# A minibinder against a putative glutathione-dependent formaldehyde-activating enzyme

An aspartate, set between a tyrosine and an alanine in a target loop, marked the site studied here. The target was a putative glutathione-dependent formaldehyde-activating enzyme from leotiomyceta, and the binder was a helical protein of 63 residues. All structures and binding effects were computed, not measured.

Target sequence: MSFKLHPLIDNGLKKGSESFSGGTLSCHCPSEKVTVSLSSNVLHNHACGCSKCWKPSSAIFSIVGVIPTSNLSITANASKLHIVDASAPIQRHACKSCGVHMFGRIEIEHAFKGLDFVHVELSGEEGWQEPQFAAFVSSVVEQGLVAPEDMEGVRGQLKGVGLETYDALSPGLMDAIATFVAKKNGTLRTSKL

Starting binder: SDERAELYELAKDFKFILTIFAAIRGKYYDIDDEEDREEIFEILKEFFGEERAEKVLEFLLNF

The binder's first helix lay beside that aspartate, D167, and a binder loop paired its backbone with target A168 and S170. Each trial mutated the working design, the best so far, and was compared with it.

## The first helix and its neighbors

In the first trial, R4E/K15Q appeared to compromise predicted binding severely. No reliable complex was obtained. Binder R4 had rested against target F180, while K15 had touched M174 and formed a salt bridge with E142. Both positive charges went at once, so their effects could not be separated.

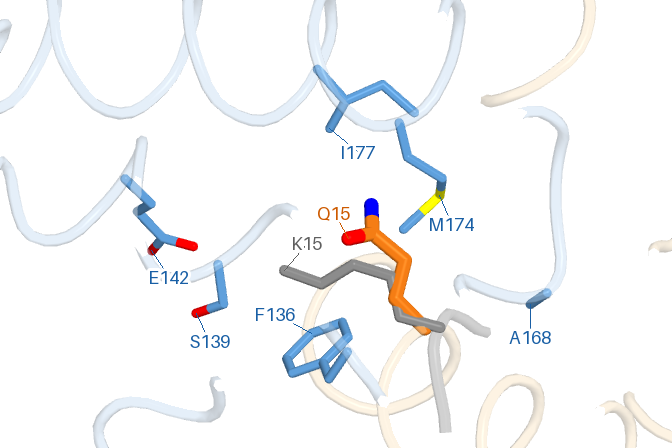
Binder K15Q near target E142 and M174, with the old side chain gray, the new one orange and target residues blue. These views use one predicted model apiece and draw its polar contacts as dashes; the text follows the consensus of the predictions, so the two can differ.

By the model's reckoning, K15H/A23P was a much weaker binder than the working design. Its placement was uncertain. Histidine is a shorter, mostly neutral partner for target E142. Proline, replacing an alanine against target Y166, lacks the amide hydrogen that a helix needs and may have distorted it.

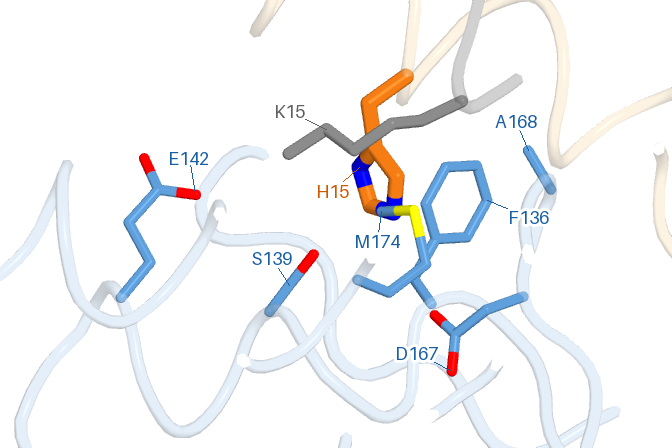
Binder K15H near target E142, D167 and M174.

With F16Y/A22P, predicted affinity fell sharply. Binder F16 had contacted target H110 and F112, and A22 had grazed Y166 through A168. The variant could not be positioned reliably, and a helical proline was again a plausible cause, although the added hydroxyl may have contributed.

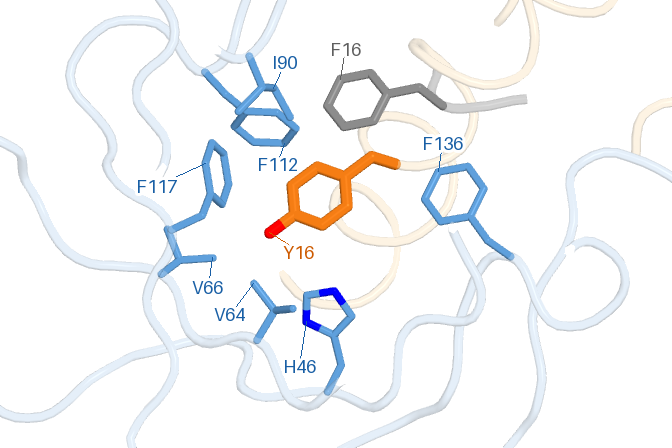
Binder F16Y near target F112, F117 and F136.

For R4P/K27Y, the computed strength of binding shrank greatly. No dependable pose emerged. Proline removed the long side chain that had reached target F180, and tyrosine replaced a loop lysine that only brushed target Y166.

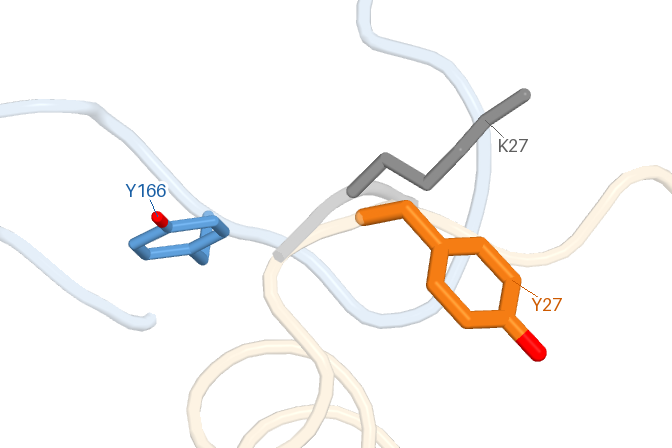
Binder K27Y beside target Y166.

Provided K15Q/F21K/I24K was present, the binder's modelled hold tightened. Q15 retained contact with target M174 but gave up the E142 salt bridge, and binder I31 drew away from target L173. Positions 21 and 24 had no steady target contacts before or after, so the contacts did not explain the gain. K15Q, also part of the first trial, was evidently tolerable in this combination. All three mutations entered the working design.

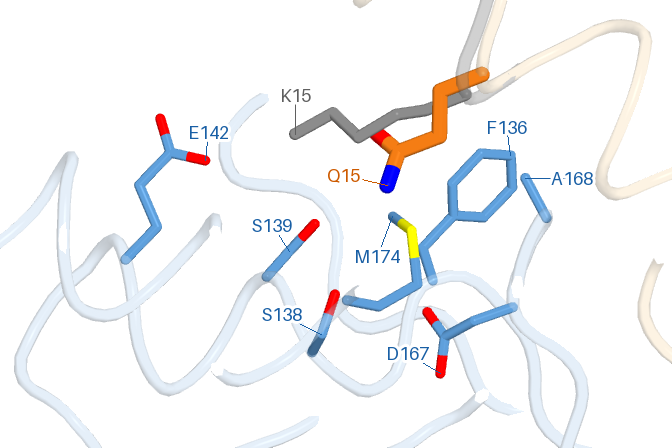
Binder K15Q near target S138, E142, D167 and M174.

## The target loop around A168

With R4K/L18I/Y29L, the binder was predicted to grip far worse. Its pose was unresolved. Besides replacing R4, the variant put a β-branched residue where L18 had met target A168. It also altered position 29, whose backbone hydrogen-bonded to A168 and whose ring may have supported the binder loop.

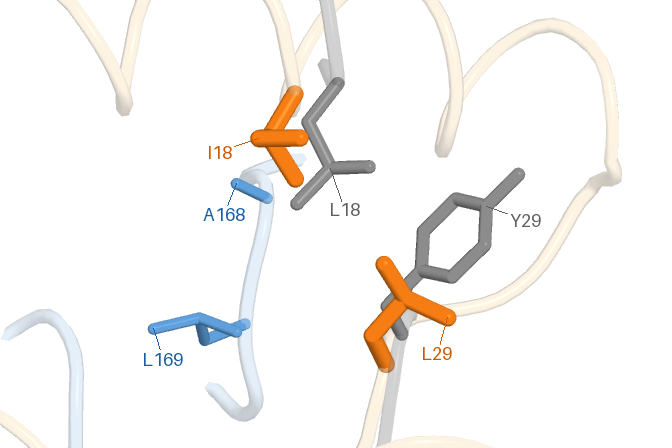
Binder Y29L and L18I near target A168 and L169.

In the computation, L18H/A23P appeared to compromise binding heavily. No credible complex formed. A polar ring replaced the leucine against target A168, and proline again took the helical position facing Y166. Either could have been responsible.

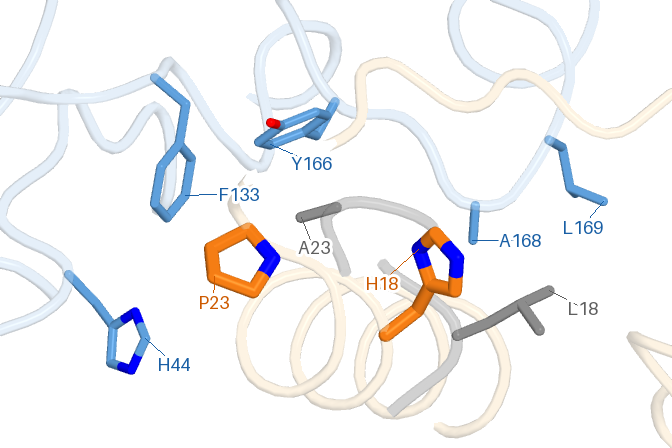
Binder A23P and L18H near target F133, Y166 and A168.

The Y29N/I40R variant was, by the model's estimate, a far weaker binder. It too lacked a reliable pose. Asparagine removed the ring at the binder's backbone-pairing position, while arginine brought a long, charged chain to a second-helix position that had grazed the nonpolar target L169.

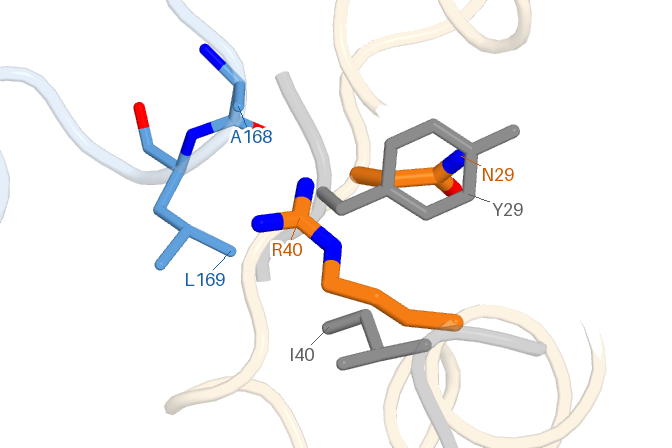
Binder Y29N and I40R near target A168 and L169, with the variant laid onto the earlier design's pose.

When Y8L/Y28D was introduced, predicted affinity rose. Binder Y8 had touched target V181 and hydrogen-bonded to E142, whereas L8 lay against the nonpolar I177 and F180. Y28 had covered target L169 through P171; D28 instead contacted Y166 through L169 and hydrogen-bonded to the backbone of D167 and A168.

A carboxylate suits backbone amides, which may have offset its closeness to the like charge of D167. Binder Y29 also gained a backbone bond to target S170, L18 reached L169, and T19 shifted from D167 to A168. Both mutations were kept, with their separate shares unknown.

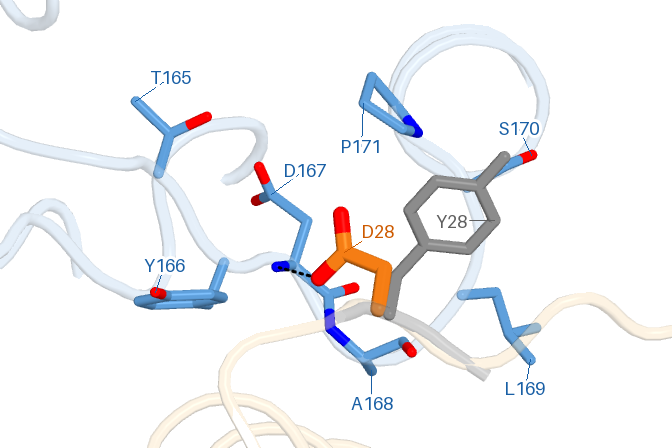
Binder Y28D along target Y166, D167, A168 and L169.

## The target's helical patch and adjoining loops

For L18F/F63Y, predicted binding weakened greatly. F18 kept target A168 but lost L169, and binder T19 lost A168. At the binder's C-terminus, Y63 retained target L173, A176 and I177 and hydrogen-bonded to the A176 backbone, but no longer touched F180. The new bond apparently did not make up for the lost packing.

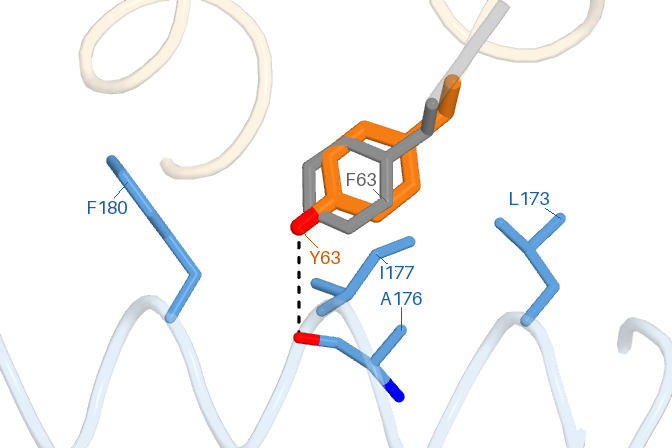
Binder F63Y against target L173, A176, I177 and F180.

With T19P/I31V in place, the modelled hold loosened considerably. P19 preserved the threonine's contacts with target F136 and A168, V31 settled more firmly on L173, and binder L8 gained V181. However, binder F16 lost F136 and L18 lost L169, consistent with proline disturbing the surrounding helix.

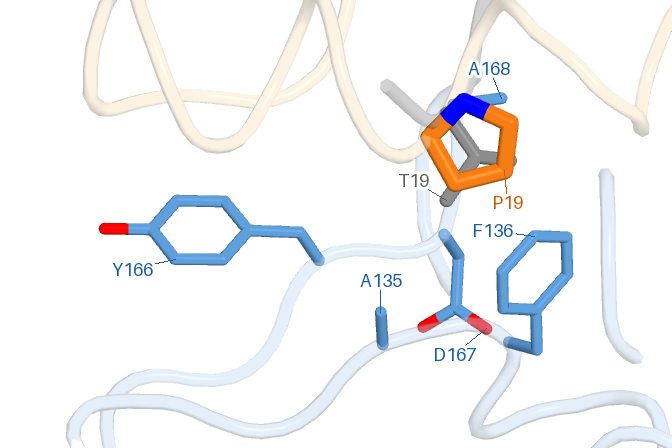
Binder T19P near target F136, D167 and A168.

Carrying L8F/F16K/I40V, the binder was expected to grip worse. F8 added target V181 to the leucine's contacts, K16 stayed against F136 as F16 had, and V40 largely withdrew from L169. Binder T19 gained Y166. The contacts offered no clear explanation, although a charge beside the target's aromatic residues may have been costly.

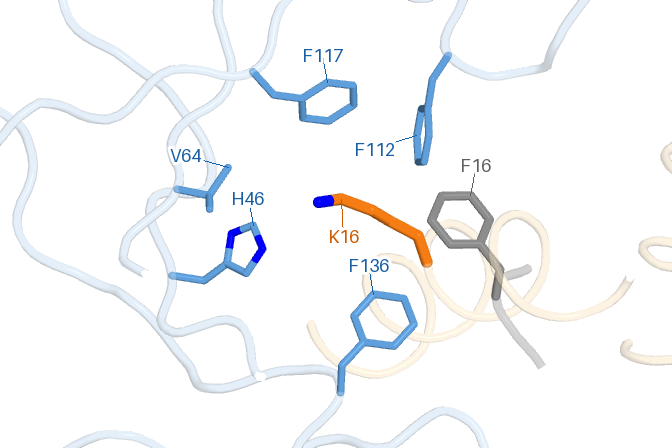
Binder F16K near target F112, F117 and F136.

As computed, L18I/K27F/F63V appeared to impair binding severely. The variant could not be placed with confidence. It changed the leucine against target A168 and L169, put a ring near Y166, and left a small valine where F63 had spanned four residues of the target helix.

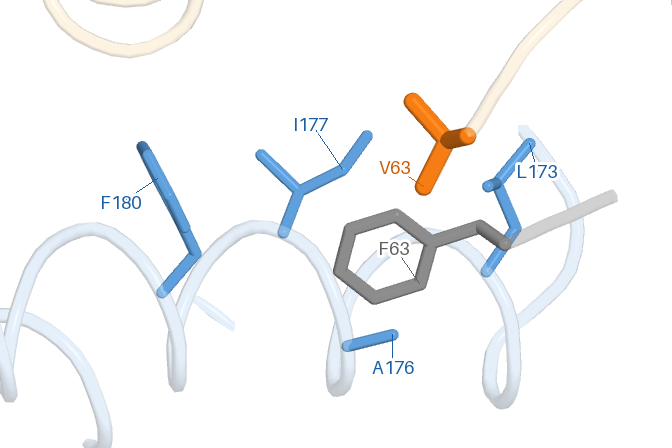
Binder F63V near target L173, A176, I177 and F180.

## Packing around L169 and the edges of the site

By the model's reckoning, L18A/I40V was a stronger binder than the working design. Both side chains became smaller: A18 left target L169 and only grazed A168, while V40 scarcely reached L169. Meanwhile, binder T19 gained Y166 and I31 regained L173. Removing bulk may have let the neighbors seat better, which would fit the predicted losses of variants with isoleucine, histidine or phenylalanine at 18. I40V had also appeared in a losing variant, and neither mutation was tested alone. Both were retained.

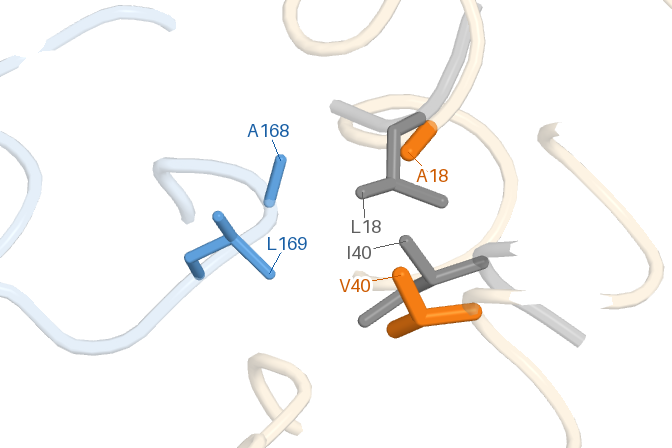
Binder L18A and I40V near target A168 and L169.

Upon mutation to A5E/F16N, computed affinity rose. Binder A5 had only brushed target K184, whereas E5 formed a salt bridge with it. N16 largely relinquished the phenylalanine's contact with F136, while binder F14 gained A168 and T19 regained D167. The charge pair was a plausible contributor, and a ring at 16 seemed dispensable here. Both mutations were carried forward.

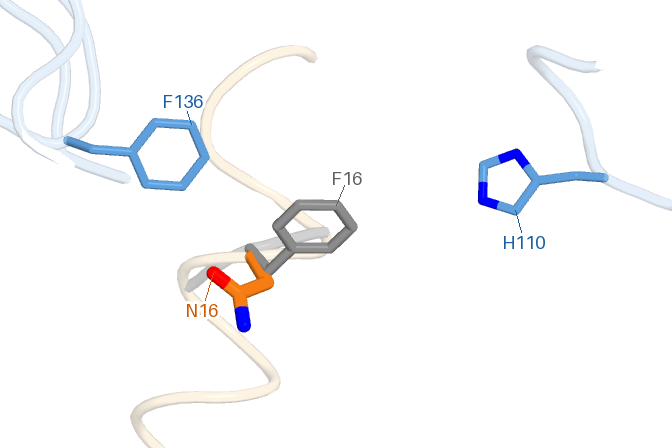
Binder F16N near target H110 and F136.

For A22L/L60I, the predicted strength of binding dropped steeply. No trustworthy pose remained. Leucine may have crowded target Y166 and A168, which A22 had just touched. Isoleucine also changed the shape of the third-helix side chain resting on L169.

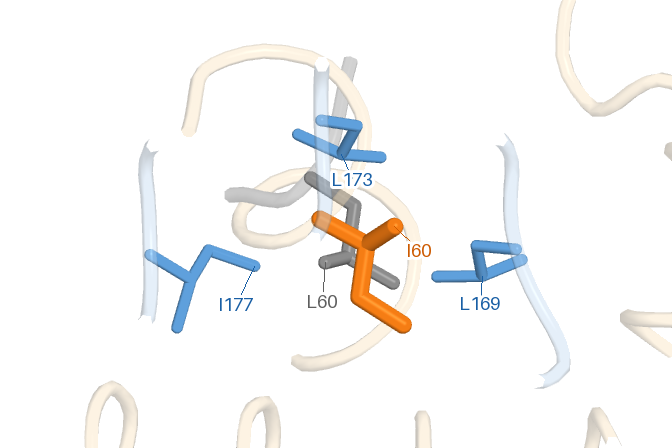
Binder L60I near target L169, L173 and I177, with the variant laid onto the earlier design's pose.

## What the predictions favored

The best design combined A5E/Y8L/K15Q/F16N/L18A/F21K/I24K/Y28D/I40V. It was predicted to bind far better than the start, with a confidently modelled interface.

Final binder: SDEREELLELAKDFQNIATIKAAKRGKDYDIDDEEDREEVFEILKEFFGEERAEKVLEFLLNF

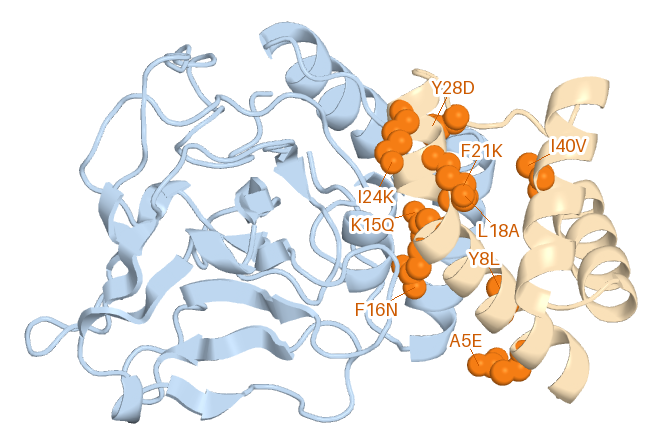
The final complex, with the target pale blue, the binder pale orange and side chains that differ from the start as orange spheres.

Along the target's Y166–S170 loop, the predictions favored backbone hydrogen bonding, supplied by binder D28 and Y29, with nonpolar F14 and L60 against L169. Binder T19 lay against target A135, F136, Y166 and D167, and the small A23 against F133 and Y166. Q15 touched F136 and M174 and hydrogen-bonded to S138 and D167.

On the target's helical patch, the predictions favored hydrophobic side chains: binder L8 on F180 and V181, I31 on L173, and F63 across L173, A176, I177 and F180. Complementary charges flanked this area, pairing binder E5 with target K184 and binder K12 with target E142.

The predictions disfavored proline in the first helix, bulk at binder positions 18 and 22, and replacement of Y29 or F63. Because every trial combined mutations, these preferences remained inferences from the combinations tested.